The target is a protein from the bacterium Lawsonia intracellularis, labelled only NA; the sequence may cover just one domain.

Target sequence: MSSQYFQQIMEDFFKELGIESYKQPELTYVLTAQDFGEIIIAEQPTQWVTLLAQIGEKPFDSSILWYQDILIENSLLDKATPKPSLGLIGKTLIQNAQLPLEYLTLQLLKQWIEFFLKIAVENQKRFIVNWKENV

Its site centers on an exposed strand edge, flanked by neighboring strands, a helix and loops. The binder is a 69-residue miniprotein.

Starting design: SNVLALFDKRNGTATVTDLDTGEETEYEADADKSEKLSSTKYRFVLNRIGGDPDDPDDVLYILRIKLPN

The binder's sixth strand pairs with target residues 28 to 32 through backbone hydrogen bonds. Structures and binding changes are computed, not measured, with each outcome reflecting how a structure predictor scores the interface. Each variant mutates the working design, the best binder so far, and is compared with it.

## Variant 1

What does Ser1Arg + Tyr61Phe do to the starting design?

Prediction: The pair is inferior by the score. Ser1 originally grazes target Pro45, and the backbone of Tyr61 hydrogen-bonds to target Thr28. Phenylalanine could keep that bond, but the variant cannot be placed reliably, so the cause is unclear.

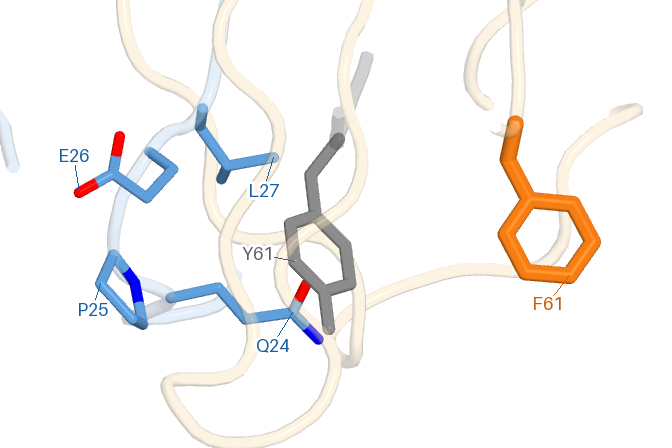
Tyr61Phe overlaid on the earlier pose near target Gln24, Pro25, Glu26 and Leu27, with the old side chain gray, the new one orange and target residues blue. Throughout, dashed lines are the polar contacts of just the one model drawn; the discussion ignores those that don't recur across predictions.

## Variant 2

How does Ser1Asp + Ile62Phe compare?

Prediction: The score is essentially unchanged, and the starting design stays. Ile62 lies against target Val30. Phenylalanine keeps the position nonpolar, but the modelled pose is too uncertain to show what either new residue touches.

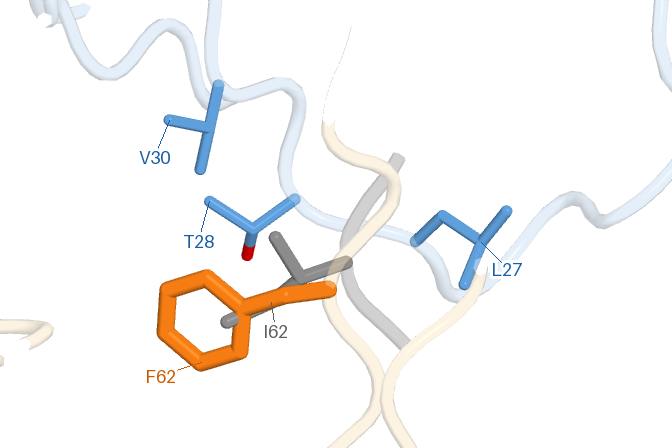
Ile62Phe with target Leu27, Thr28 and Val30.

## Variant 3

What follows from Lys9Pro + Arg64His?

Prediction: Predicted affinity is much higher, and this becomes the working design. Both old residues form salt bridges with target Glu38, and both bridges disappear. Pro9, in a loop, still rests against Glu38, while His64 keeps the contact with target Val30 and the hydrogen bond to target Thr32. Binder Phe7 and Leu67 newly reach target Val30 and Ala33, respectively. Less flexible residues may seat the binder better, though neither mutation can be credited alone.

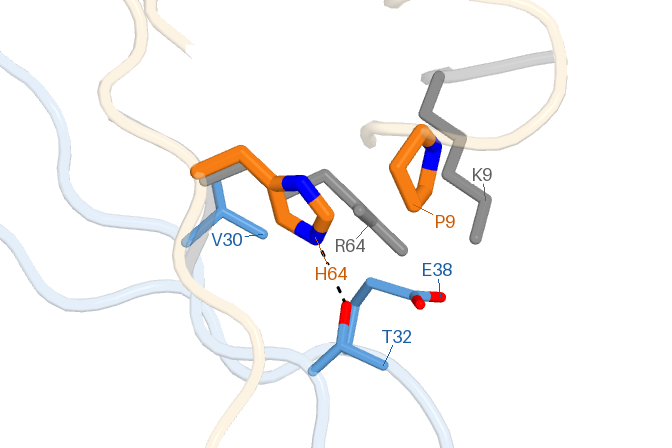
Arg64His and Lys9Pro with target Val30, Thr32 and Glu38.

## Variant 4

What is the effect of Val3Glu + Ile65Leu?

Prediction: This pair is predicted to be strongly deleterious. Val3 only brushes target Gln44, whereas Ile65 meets target Phe14, Ile19 and Leu31 and pairs with the strand's backbone. Leucine's different branching may fit poorly, or the new charge may interfere; no dependable pose emerges to decide.

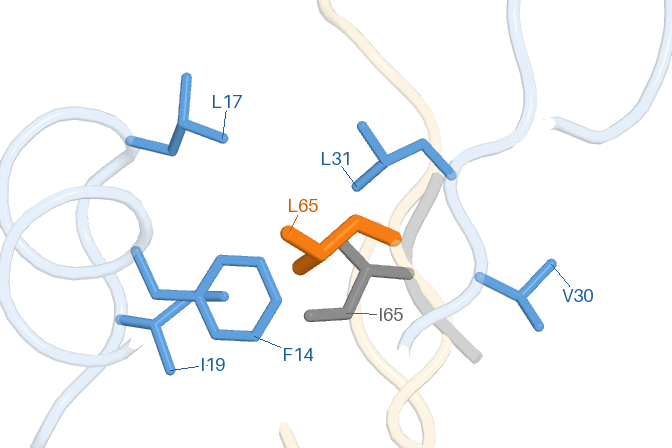
Ile65Leu with target Phe14, Leu17, Ile19, Val30 and Leu31.

## Variant 5

How does Leu6Thr, in the first strand, fare?

Prediction: It is predicted to be neutral and is not kept. Leu6 rests on target Gln54, which the shorter threonine hardly reaches. That contact apparently contributes little.

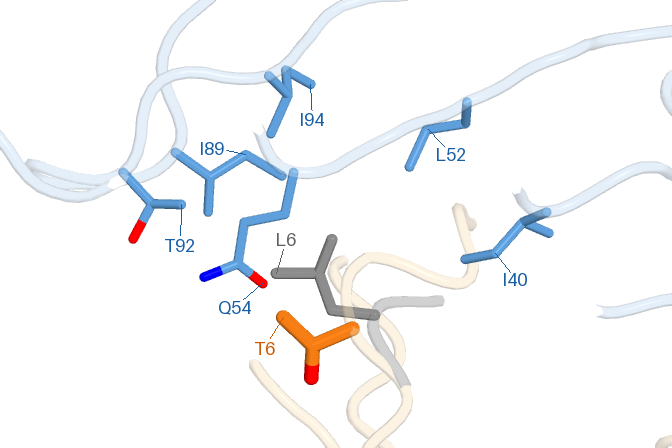
Leu6Thr with target Ile40, Leu52, Gln54 and Ile89.

## Variant 6

What happens with Ile62Lys?

Prediction: Predicted affinity is far lower, and the binder has no reliable placement. Ile62 covers target Val30 with a branched hydrocarbon that suits a strand. A flexible, charged lysine is probably a poor partner for that nonpolar surface.

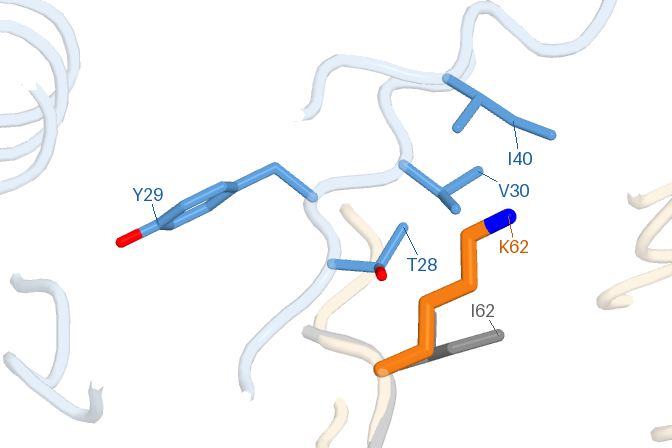
Ile62Lys overlaid on the earlier pose near target Thr28, Tyr29, Val30 and Ile40.

## Variant 7

What does His64Ala + Leu67Ala change?

Prediction: The variant is markedly inferior by the score, with an uncertain pose. Alanine cannot reproduce the side-chain contacts of His64 with target Val30 and Thr32, or those of Leu67 with target Leu31, Thr32 and Ala33. Either loss could be responsible.

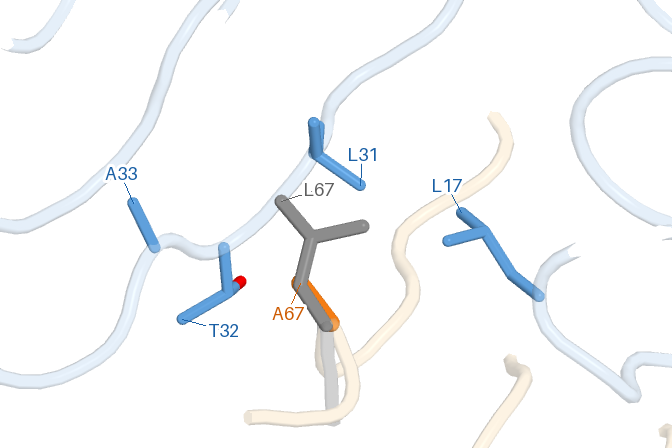
Leu67Ala with target Leu17, Leu31, Thr32 and Ala33.

## Variant 8

How does His64Val compare?

Prediction: It is predicted to be highly deleterious, and no trustworthy pose results. Valine suits strands, but its side chain cannot hydrogen-bond to target Thr32 as histidine and the original arginine do. With the alanine result, this suggests that position 64 needs reach and a polar group.

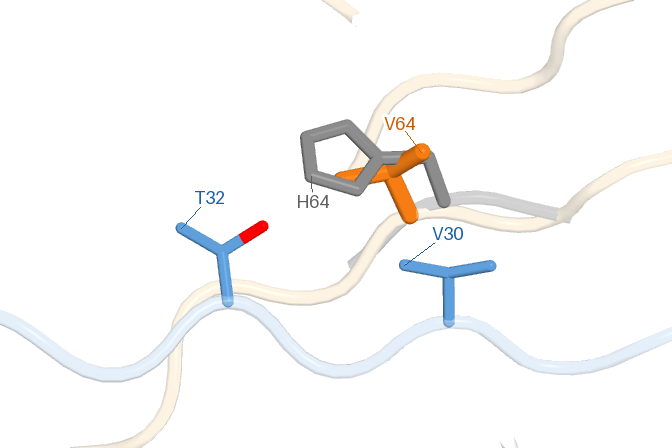
His64Val with target Val30 and Thr32.

## Variant 9

What comes of Leu6Phe + Lys66Gln?

Prediction: The score hardly moves, so neither mutation is carried forward. Phe6 keeps leucine's contact with target Gln54. Where Lys66 skims target Ile19 and Thr32, glutamine lies against Thr32 and hydrogen-bonds to its backbone, and binder Asn69 reaches target Gln34. Extra contacts need not improve a prediction.

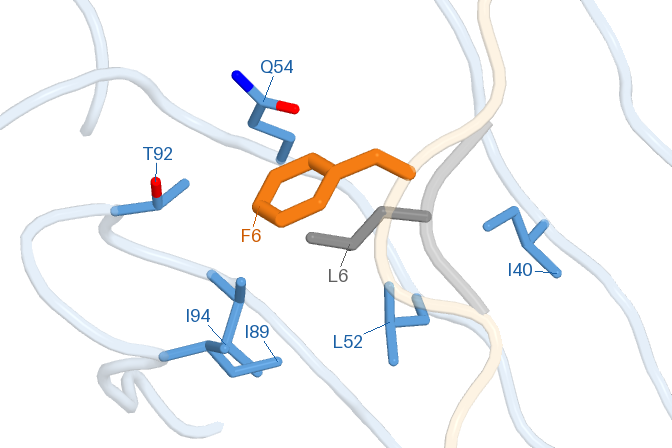
Leu6Phe with target Ile40, Leu52, Gln54 and Ile89.

## Variant 10

What is the effect of Val3Asn + Ile62His?

Prediction: Predicted affinity is much lower, and the pose becomes unreliable. Val3 has little contact with target Gln44 to lose, while histidine replaces the hydrocarbon covering target Val30 with a polar ring. The lysine result makes position 62 the likelier cause, without proving it.

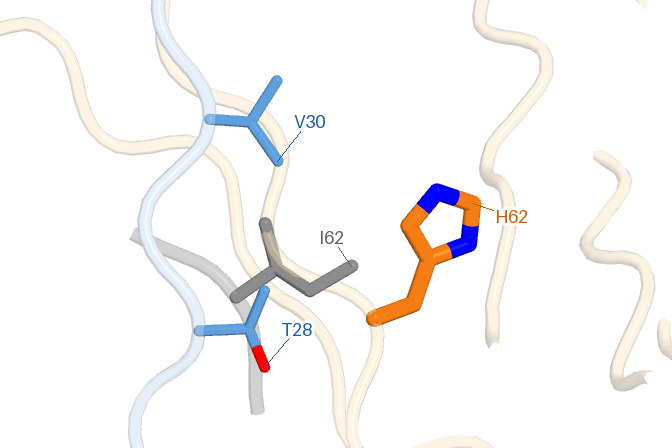
Ile62His overlaid on the earlier pose near target Thr28 and Val30.

## Variant 11

How does Val3Tyr fare?

Prediction: It is inferior by the score. Valine makes glancing contact with target Gln44, and tyrosine forms a backbone hydrogen bond to it. That bond does not need the ring, and the contacts leave the decline unexplained.

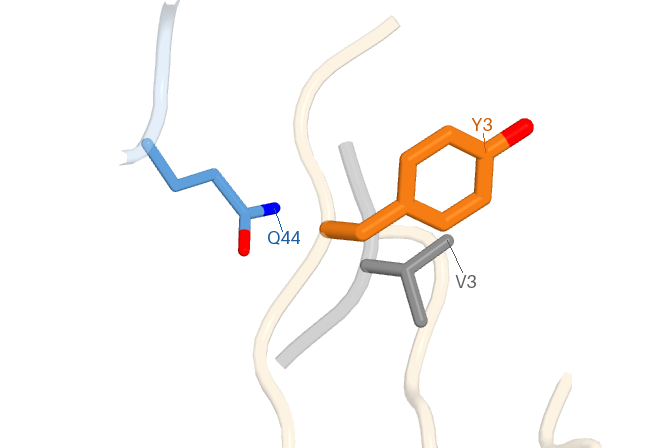
Val3Tyr with target Gln44.

## Variant 12

What does Ile62Asn do?

Prediction: The mutation is predicted to be strongly deleterious, leaving no credible pose. Asparagine is near isoleucine in size but offers target Val30 a polar amide. Every polar or charged replacement so far accompanies a large drop, while the phenylalanine variant, tested on the starting design, does not. Position 62 appears to need a nonpolar side chain.

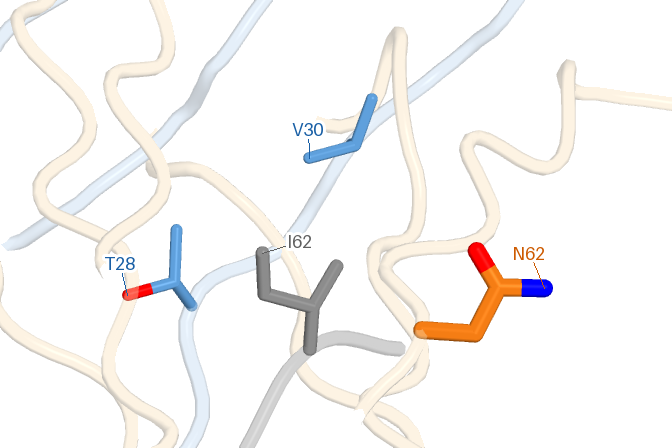
Ile62Asn overlaid on the earlier pose near target Thr28 and Val30.

## Variant 13

What follows from Lys41Ala, in the fifth strand?

Prediction: Predicted affinity is higher, and the mutation joins the working design. Lys41 lies against target Ile19 and Glu20 and hydrogen-bonds to the Glu20 backbone. Alanine retains only a light touch on Ile19, but binder Leu63 now reaches target Phe14. Removing the long side chain may let these nonpolar surfaces close together.

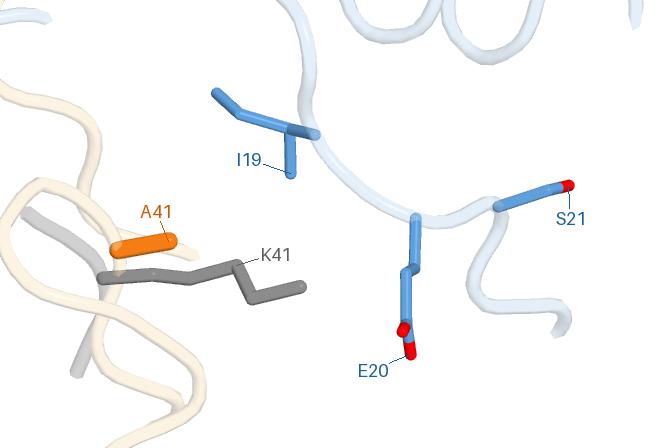
Lys41Ala with target Ile19, Glu20 and Ser21.

## Variant 14

How does Leu6Thr + Ile65Val compare?

Prediction: The pair is superior by the score, and both mutations are kept. Val65 gives up target Leu31 but retains Phe14, Ile19 and the backbone pairing. Thr6 settles against target Gln54, where leucine by now makes only marginal contact. Binder Leu4 shifts from target Leu52 and Ile89 to Ile40, and binder Asn2 takes over from Val3 in bonding to target Gln44. The earlier neutral result for Leu6Thr points toward Ile65Val, but that test used a different working design.

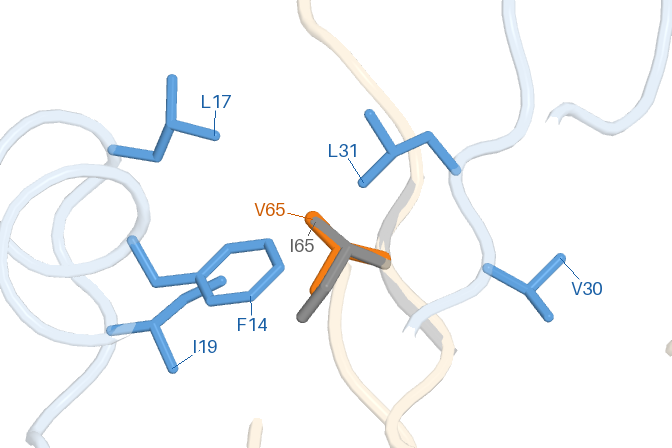
Ile65Val with target Phe14, Leu17, Ile19, Val30 and Leu31.

## Variant 15

What happens with Pro9Asn + Leu37Phe?

Prediction: Predicted affinity is far lower, and the binder's position is uncertain. Before mutation, Pro9 touches target Glu38 and Leu37 touches target Tyr22. Asparagine may loosen the loop, or phenylalanine may crowd the tyrosine; the effects cannot be separated.

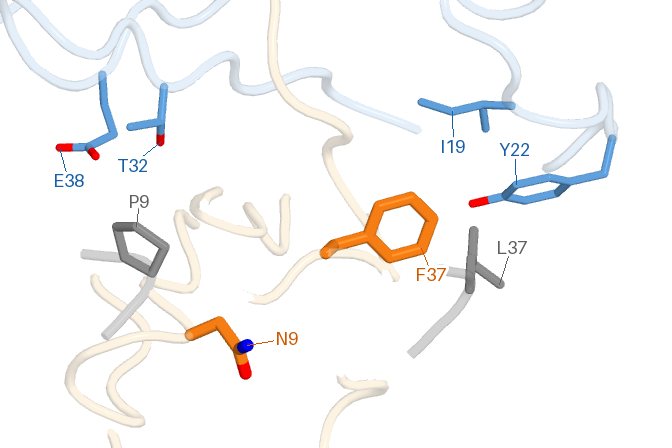
Leu37Phe and Pro9Asn overlaid on the earlier pose near target Ile19, Tyr22, Thr32 and Glu38.

## Variant 16

What is the effect of Val65Ser?

Prediction: It is predicted to be beneficial and enters the working design. Serine loses target Ile19 but keeps Phe14 and the backbone bonds to target Val30 and Thr32. Binder Leu67 shifts its packing from target Thr32 to Ala33. A polar residue is surprising beside this nonpolar patch, but the leucine, valine and serine results are all consistent with limited room, where small size may ease strand pairing.

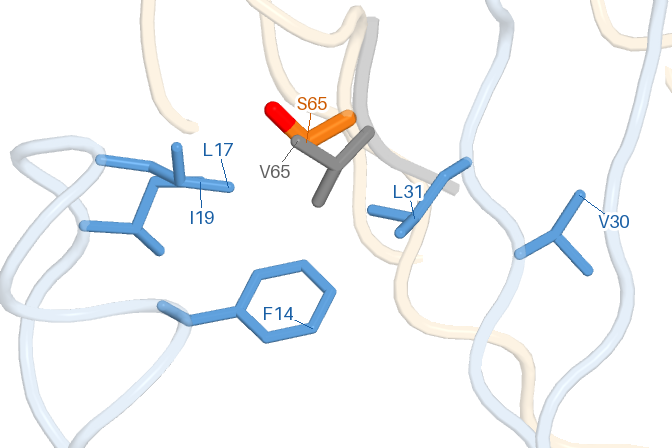
Val65Ser with target Phe14, Leu17, Ile19, Val30 and Leu31.

## Variant 17

How does Leu63Asn fare?

Prediction: It is far inferior by the score. Leu63 nestles among target Phe14, Leu27 and Tyr29. Asparagine keeps Tyr29 and the backbone bonds to target Thr28 and Val30, but loses Phe14 and Leu27. Strand pairing apparently cannot make up for the missing hydrophobic contact.

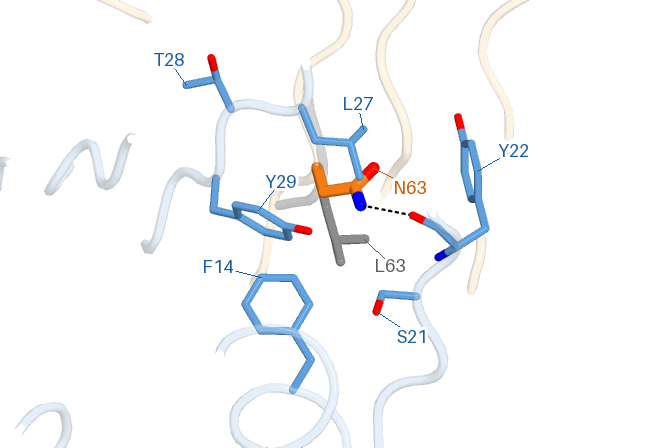
Leu63Asn with target Phe14, Leu27, Thr28 and Tyr29.

## Variant 18

What does Leu63Phe change?

Prediction: Predicted affinity is lower. Phenylalanine preserves leucine's contacts and adds target Ile19 and Ser21, while binder Ala41 loses its contact with Ile19. The ring may be too bulky, although it costs less than asparagine does.

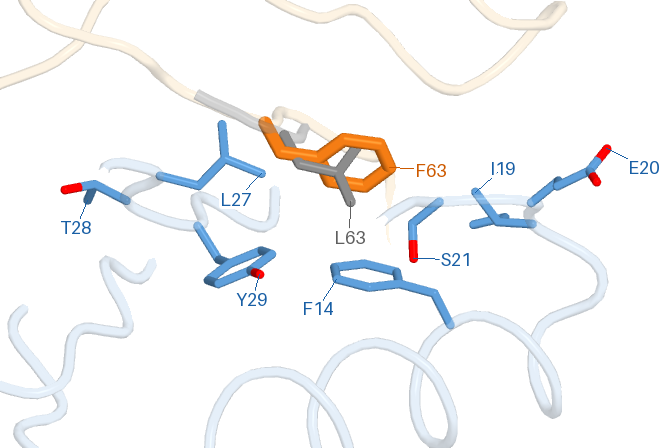
Leu63Phe with target Phe14, Ile19, Ser21, Leu27 and Tyr29.

## Variant 19

What comes of Phe7Trp, in the first strand?

Prediction: This mutation is predicted to be highly deleterious. Phe7 rests on target Val30, whereas tryptophan lies against target Glu38 instead. The larger ring probably cannot fit the same space and trades a nonpolar partner for a charged one.

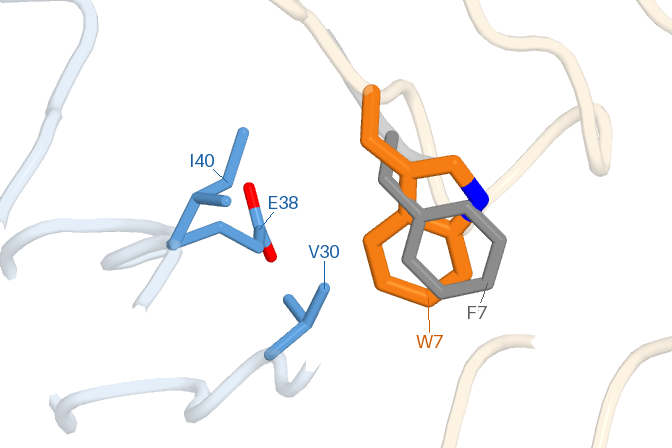
Phe7Trp with target Val30, Glu38 and Ile40.

## The resulting design

The best design is variant 16, carrying Leu6Thr + Lys9Pro + Lys41Ala + Arg64His + Ile65Ser. It is far superior to the start by the score, and its interface is predicted with confidence.

Final design: SNVLATFDPRNGTATVTDLDTGEETEYEADADKSEKLSSTAYRFVLNRIGGDPDDPDDVLYILHSKLPN

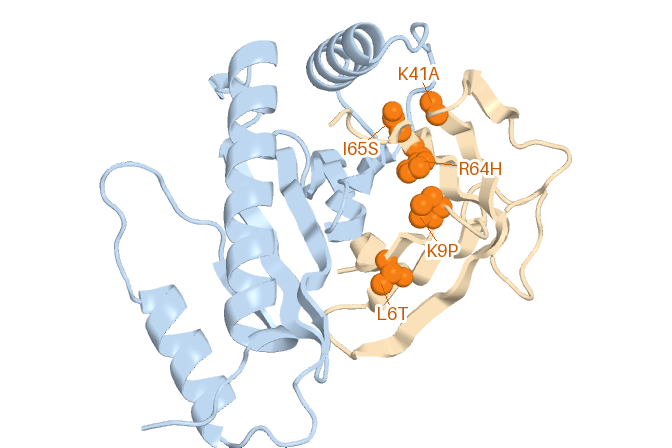
The whole final complex, with the target pale blue, the binder pale orange and side chains that differ from the start as orange spheres.

## What this target wants

The predictions favor a binder strand that pairs with target Thr28, Val30 and Thr32, continuing into the loop at Leu67. Around target Val30, they favor binder Phe7, a nonpolar Ile62 and His64, which also hydrogen-bonds to target Thr32. On the strand's other face, binder Leu63 fits against target Phe14, Leu27 and Tyr29, while Leu67 covers target Leu31 and Ala33.

Small residues are favored at binder positions 41 and 65, near target Ile19 and Phe14. Pro9 with His64 is preferred to the original pair that forms salt bridges with target Glu38, and position 6 appears tolerant.

The predictions argue against polar residues at binder positions 62 and 63, short nonpolar ones at 64, and extra bulk at 3, 7 and 63. Overall, they favor side chains sized to fit around the paired strands, even when that means giving up some contacts.